# Shaping a minibinder against a CRP-like cAMP-binding protein

The surface covered by the binder was a largely nonpolar helical stretch, rich in leucine, isoleucine and methionine and bordered by strands and loops of more mixed chemistry. It belonged to the target, a CRP-like cAMP-binding protein from Flavobacteriaceae. The binder, a miniprotein of 71 residues, laid two helices across it.

Target sequence: MIKLAYAILDRPKIELPLKKITVKKGDILQRKGDINTKAYIVESGLLRSYTIDDKGKEHIYMFGPENWLVADICETNTPCQLYIDVIEDAVLEVASKEELMERGPDIDALLRRLNTMQARIIMLMSSNAIDRYEHFIQTYPNIIQRVPLKMIASYLGITPEALSRVRNELSHRK

Starting binder sequence: GNRTILIGLQQLMALAKFNHKLVKKAIRQTRSGADKIELNLLKSEIEGIMRLLKRWIAIYEQKVAEDEAAQ

The two are predicted to dock like this:
Amino acid sequence: MIKLAYAILDRPKIELPLKKITVKKGDILQRKGDINTKAYIVESGLLRSYTIDDKGKEHIYMFGPENWLVADICETNTPCQLYIDVIEDAVLEVASKEELMERGPDIDALLRRLNTMQARIIMLMSSNAIDRYEHFIQTYPNIIQRVPLKMIASYLGITPEALSRVRNELSHRK
Amino acid sequence: GNRTILIGLQQLMALAKFNHKLVKKAIRQTRSGADKIELNLLKSEIEGIMRLLKRWIAIYEQKVAEDEAAQ
Repeated sequence: MIKLAYAILDRPKIELPLKKITVKKGDILQRKGDINTKAYIVESGLLRSYTIDDKGKEHIYMFGPENWLVADICETNTPCQLYIDVIEDAVLEVASKEELMERGPDIDALLRRLNTMQARIIMLMSSNAIDRYEHFIQTYPNIIQRVPLKMIASYLGITPEALSRVRNELSHRK
Repeated sequence: GNRTILIGLQQLMALAKFNHKLVKKAIRQTRSGADKIELNLLKSEIEGIMRLLKRWIAIYEQKVAEDEAAQ
């Protein structure tokens, strides 16, 4: 087995510090329709991204726990489709899309994003509430007690009653 | 180096293209209006990631070409 000292030598990088902000539960960081939106890296706390449909119903796209990057992928001067708000008081690093481009590609973050999206697509193809809930536990192992039941149900595309039944069923299986 | 980064970006593009095909299939199969809204959000974000990866790949193709020319 070769441990790669080359990885250390290959990556002596100095990154410029990003601006830090402190935000409170309930703050809205980005609204649907905004342009030239920013990226948020979660040092502590919890964010979510969501949209609101024509009937006023929220559709949760993704949660952003610690060490996640939360941002839309809108083209320059294109209105974004996502709100971003604060679920728990948070400390965030904030970057413009230009600042992220200057820092170079973050292969690991993009990989995590694409894997999370794939798992979500597979979950939404399932008709089984148990499978949908197990997706949530696997994707977000440490936020189940930090998010209201209604939000988890919305993320999974099931009713709060169905979610309660699934959680009870799984607690009896051991 | 630059070539290692380029290979990583190309692998991410392959994954993004796989996700793009999968989400289009999921949209065709879904019966839920709510799930379709969420799937269309995912499709839009995947397309954005593919555009971003295309930009990065072009940048790193140039960097690799410059490295090889300087050799």

All structures and binding outcomes described here were predicted by computation, and none was measured. Each variant was made from the baseline, meaning the best design up to that point, and compared with it.

In the starting model, binder helix 1 followed the target from P105 to M125, with binder N19 hydrogen-bonded to target Q118 and the backbone of L114. Helix 2 ran back alongside it, reaching the target's strands at H59 and Y61.

## The middle of the helical face

According to the prediction, F18G+L53F made the binder no better or worse at holding the target. On helix 1, F18 had rested against target Q118, and glycine kept no steady contact. On helix 2, L53 had only grazed target L110, whereas phenylalanine reached both L110 and L114. A loss and a gain may have cancelled, or neither may have mattered much. The starting design remained the baseline.

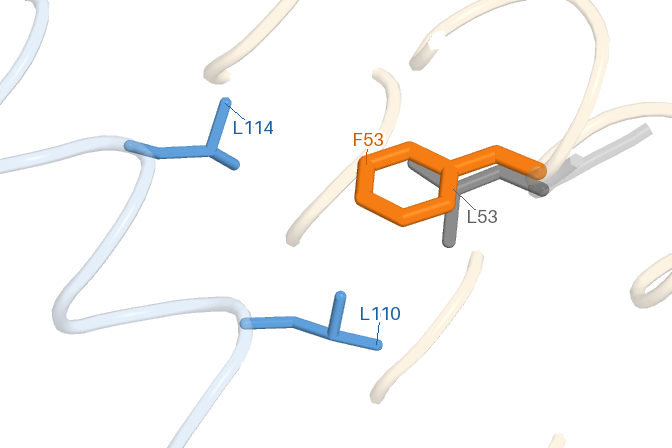
Binder substitution L53F beside target L110 and L114, with the old side chain in gray, the new one in orange and target residues in blue. These views use one predicted model apiece and draw its polar contacts as dashes; the discussion ignores those that don't recur across predictions.

The binder was next altered by F18V alone, and its predicted grip stayed as it was. Valine only brushed target Q118, where the aromatic ring had made fuller contact. This suggested that the ring contributed little, and the substitution was not kept.

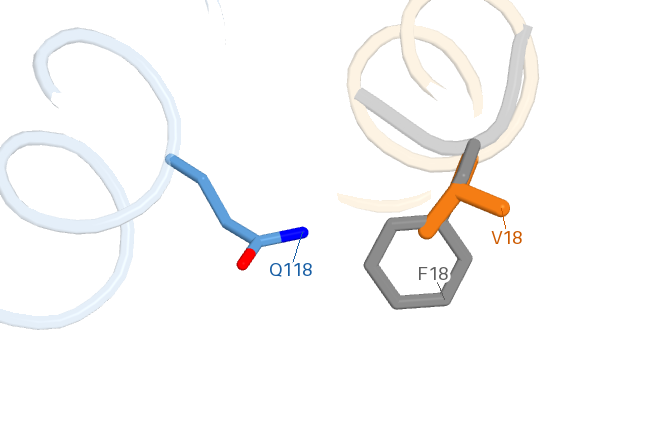
Binder substitution F18V beside target Q118.

## Where the strands meet the helical face

The L39M+L41F variant looked like an even trade in the prediction and was set aside. Both positions lay on helix 2. Methionine at 39 retained target L124 but exchanged I121 for M125, while phenylalanine at 41 met target Y61 in place of T51 and L82. Each nonpolar side chain apparently found neighbors about as suitable as the old ones.

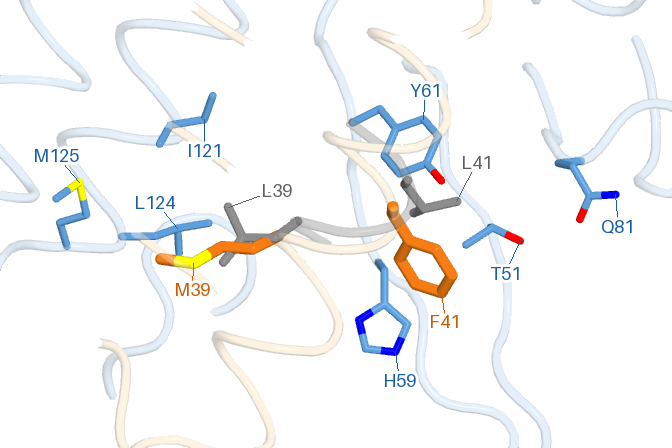
Binder substitutions L39M+L41F among target T51, Y61, I121, L124 and M125.

Against the baseline, I5F+L42W was predicted to be the weaker binder and was dropped. Near the start of helix 1, I5 had skimmed target R11, P105 and I107, and phenylalanine settled against I107. On helix 2, tryptophan kept the same target partners as L42, namely Y61, M117 and R120. Binder L22 and L52 even gained contacts, with target I122 and M101 respectively.

The contacts therefore did not explain the decline. The bulky indole may have fitted poorly in a space suited to leucine, but neither substitution was tested alone.

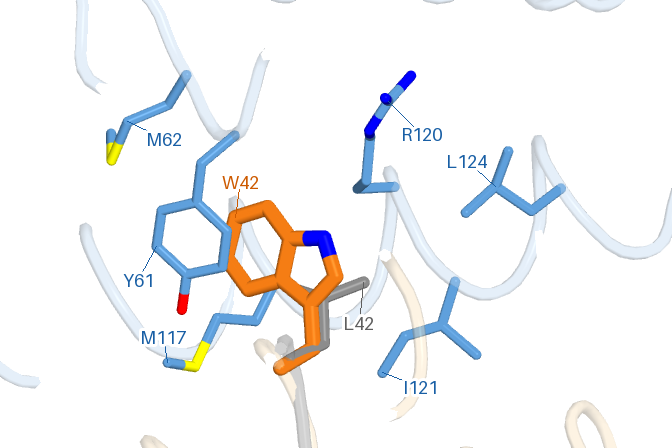
Binder substitution L42W among target Y61, M117, R120 and neighboring residues.

By the prediction, F18I+S44H left the binder holding the target about as well as before. Isoleucine at 18, like valine, made only glancing contact with target Q118. On helix 2, histidine at 44 leaned against target loop residue Q81, which serine had scarcely reached. The pair brought no net benefit, and the baseline stood.

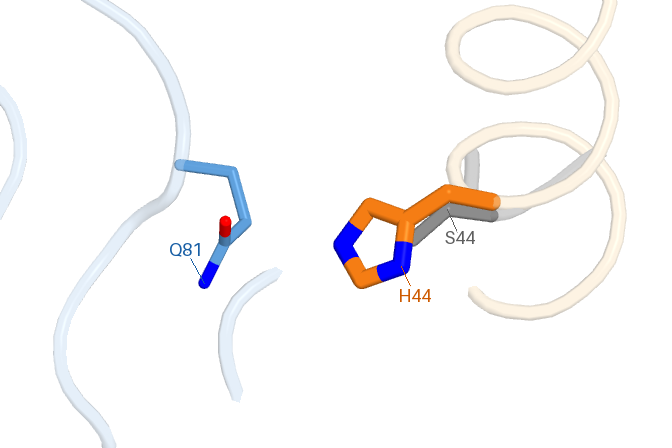
Binder substitution S44H beside target Q81.

The binder was then altered by E38A, and its predicted grip tightened. On helix 2, E38 had lain against target H59 and formed a salt bridge with R120. Alanine gave up both interactions and only lightly touched target R120 and L124.

Because this substitution came alone, the gain could be assigned to it, although the contacts offered no direct reason. A carboxylate pays a price for shedding water at an interface, and the salt bridge may not have repaid it. Alanine also favors a helical backbone and needs little room. The E38A design became the baseline.

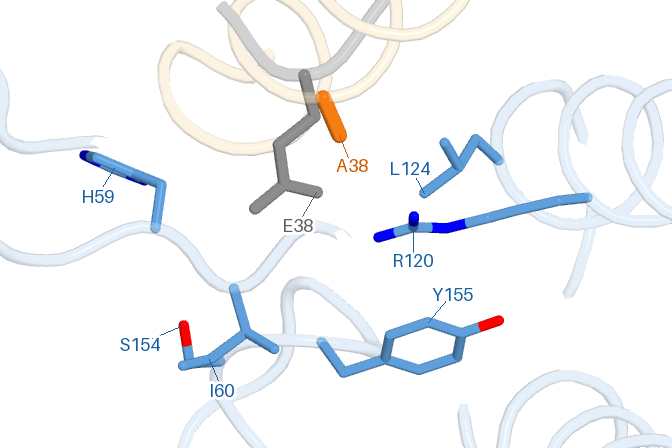
Binder substitution E38A with target H59, R120, L124 and neighboring residues.

## Side chains facing the strands and the central helix

In the prediction, the L41K variant looked like neither an advance nor a setback, and it was not retained. In the new baseline, L41 touched target T51, Y61 and L82, and lysine kept the latter two. Elsewhere, binder L22 lost target M125 and binder D35 lost target L124. The methylene groups of lysine could plausibly stand in for leucine while its charged tip stayed in water.

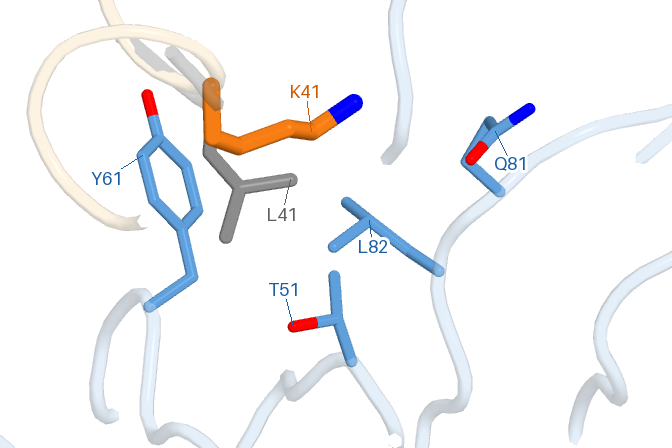
Binder substitution L41K among target T51, Y61, Q81 and L82.

Compared with the baseline, L15I+A16F was expected to be an equally good binder. Both helix 1 positions stayed against target L114, and phenylalanine extended to M117. Binder N19 came to rest on target L114 but lost its hydrogen bond to that residue's backbone, while binder E45 gained a hydrogen bond to target Y61. Binder L12 and F18 lost their contacts with target L114 and Q118, respectively. The added bulk seemed to redistribute contact without improving the fit, and the baseline was unchanged.

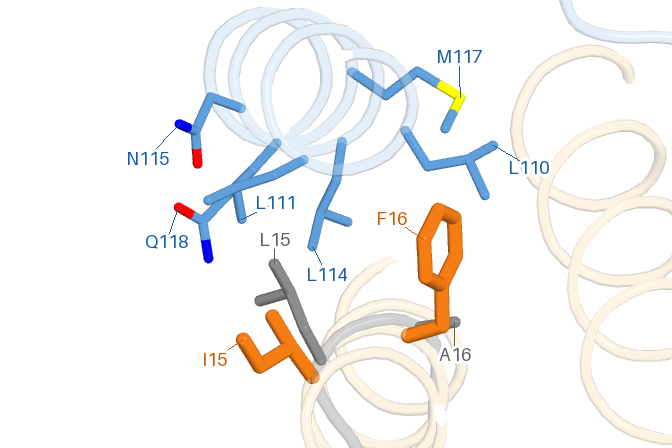
Binder substitutions L15I+A16F along the target helix bearing L110, L114, M117 and Q118.

According to the prediction, L41W+E45L made the binder worse at holding the target. Tryptophan at 41 hydrogen-bonded to target T51 and lay against T51 and Q81, leaving Y61 and L82. One turn along helix 2, leucine at 45 preserved the glutamate's contacts with target Y61, I73 and M117, but could not form the salt bridge that E45 made with target R113 in the baseline. Binder L22 also lost target M125.

Removal of the charge pair was a plausible cause, though an awkward fit of tryptophan could not be excluded. Neither substitution was carried forward.

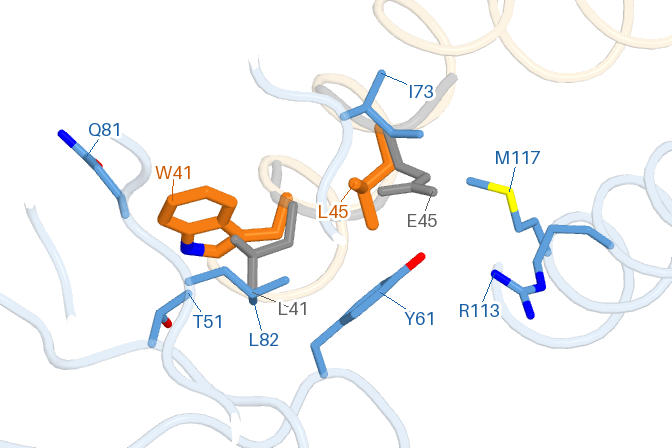
Binder substitutions L41W+E45L among target T51, Y61, I73, Q81, R113 and M117.

## Around the turn between the binder helices

With I37V+L39N, the binder's computed grip was kept as it was. Early in helix 2, valine at 37 maintained the contact with target H59. Asparagine at 39 barely reached target I121 and L124, against which leucine had nestled, and binder E45 lost target M117. Tolerance of a polar residue suggested that the nonpolar contact at 39 was dispensable. The baseline stayed in place.

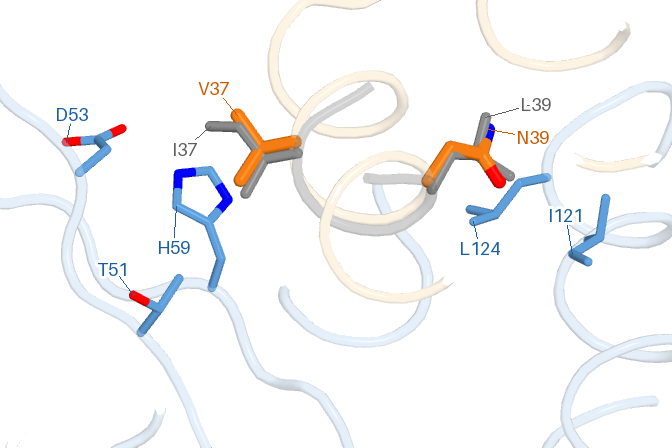
Binder substitutions I37V+L39N near target H59, I121 and L124.

The K25M variant looked like a draw in the modelling and was not adopted. Late in helix 1, K25 had rested on target M125, whereas methionine only grazed it. A more hydrophobic side chain did not necessarily sit closer to a hydrophobic neighbor.

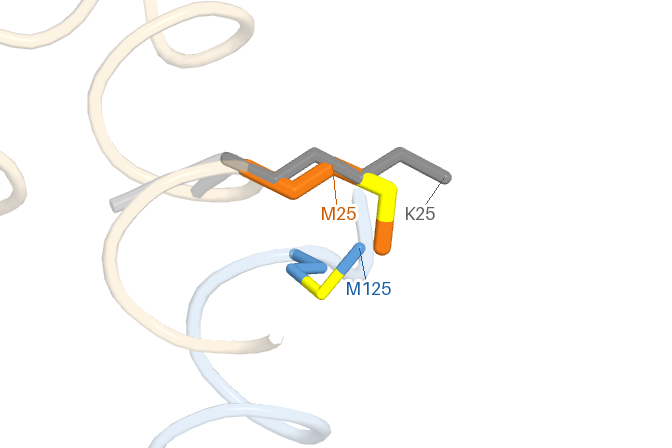
Binder substitution K25M beside target M125.

Relative to the baseline, K25I+L39T was predicted to bind about equally well. Isoleucine at 25 retained only a faint contact with target M125. Threonine at 39 lost target I121 and just brushed L124, while binder A38 gained contact with L124. That gain may have compensated, although the earlier variants also pointed to both positions being permissive. The pair was left behind.

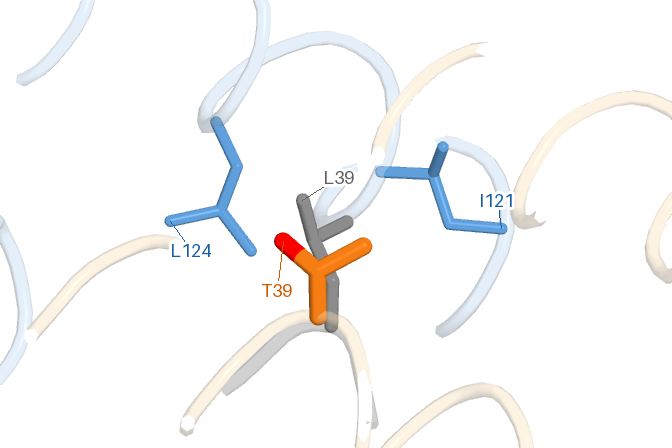
Binder substitution L39T beside target I121 and L124.

## Alanines at the center and the rim

The prediction indicated that A16W made the binder neither better nor worse at holding the target. Alanine had contacted target L114, and tryptophan spread across R113, L114 and M117. Binder E45 gained a hydrogen bond to target Y61, but binder L12, F18 and L22 lost target L114, Q118 and M125, respectively. As in the variant containing A16F, a large ring seemed to win contact at its neighbors' expense, and alanine was retained.

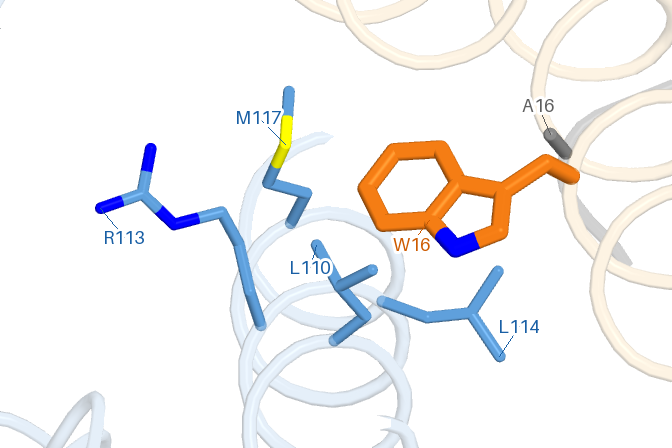
Binder substitution A16W against target L110, R113, L114 and M117.

Altering the binder by A34G left its modelled grip unchanged. At the beginning of helix 2, alanine and glycine alike made only marginal contact with target H59, so the methyl group probably offered little to the interface. The baseline still carried E38A alone.

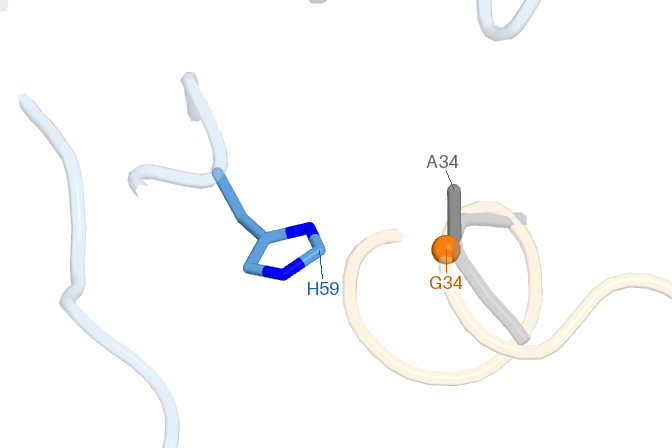
Binder substitution A34G beside target H59.

## The patch around target M101 and P105

The I5T+L52K variant looked like an improvement in predicted binding and became the baseline. Threonine at 5, like isoleucine, only skimmed target P105 and I107. On helix 2, lysine at 52 lay against target M101, as leucine had. The contact changes occurred farther away: binder L41 left target T51 and gained I73 and Q81, and binder S44 also gained I73. Meanwhile, binder E45 no longer packed against target Y61, and binder I49 lost target M117.

The local contacts did not account for the gain. Polar side chains may have suited these sites better, or helix 2 may have settled differently. Neither substitution could be credited separately.

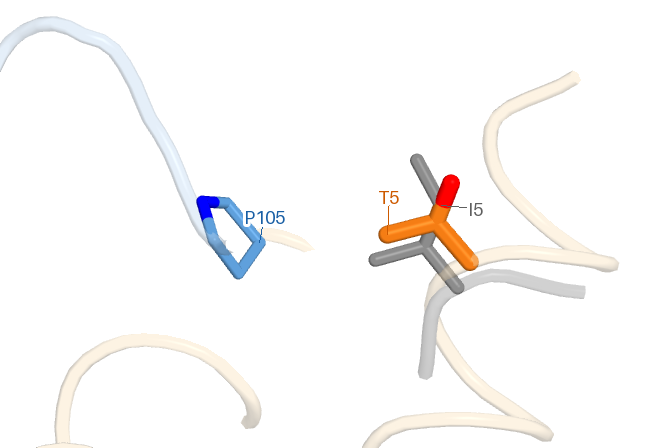
Binder substitution I5T beside target P105.

Against this baseline, K52M was predicted to be an equally good binder and was not kept. Methionine contacted target L110 in place of M101. Binder S44 gained a hydrogen bond to target Q81, while binder L41, S44 and E45 all lost target I73. By inference, neither a positive charge at 52 nor the added contacts with I73 were essential to the preceding improvement.

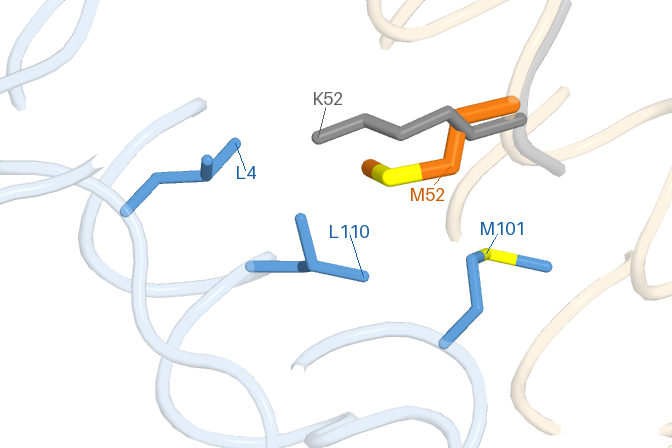
Binder substitution K52M among target L4, M101 and L110.

## The interface as a whole

The best design carried I5T+E38A+L52K. It ranked far above the starting design in predicted binding, and its interface was modelled with confidence.

Final binder sequence: GNRTTLIGLQQLMALAKFNHKLVKKAIRQTRSGADKIALNLLKSEIEGIMRKLKRWIAIYEQKVAEDEAAQ

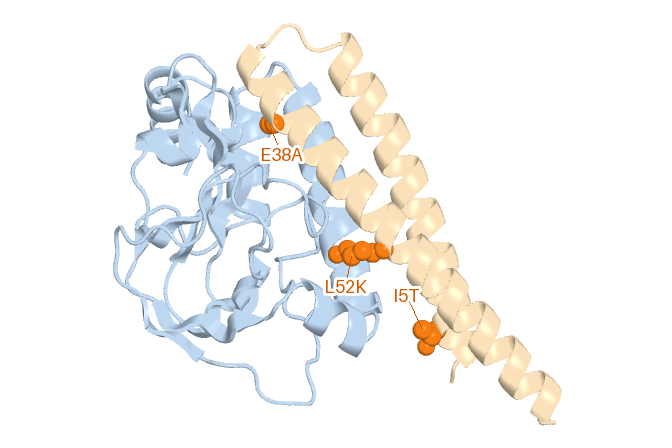
The whole final complex, with the target in pale blue, the binder in pale orange and the side chains of I5T+E38A+L52K as orange spheres.

The predictions favored a binder that covered the target's helical face with nonpolar side chains. On helix 1, binder L9, L12, L15 and A16 covered the target from P105 to L114, and L22, V23 and A26 covered target I121 and M125. On helix 2, binder L42 and I46 met target M117, I49 met target L114, and the aromatic W56 and Y60 lay over target P105. Polar partners completed the interface: binder N19 hydrogen-bonded to target Q118 and the L114 backbone, while binder D35, E45 and R51 paired with target R132, R113 and E75, respectively. Most of these positions were never varied, so their importance was inferred from the models.

Among the positions tested, the predictions favored alanine over glutamate at binder position 38, and threonine at 5 together with lysine or methionine at 52. Positions 16, 18, 25, 39 and 41 accepted varied side chains without evident gain. The combinations to avoid were I5F+L42W and L41W+E45L, which made leucine at 42 and glutamate at 45 the prudent choices, and argued for caution with tryptophan where helix 2 met the target's strands.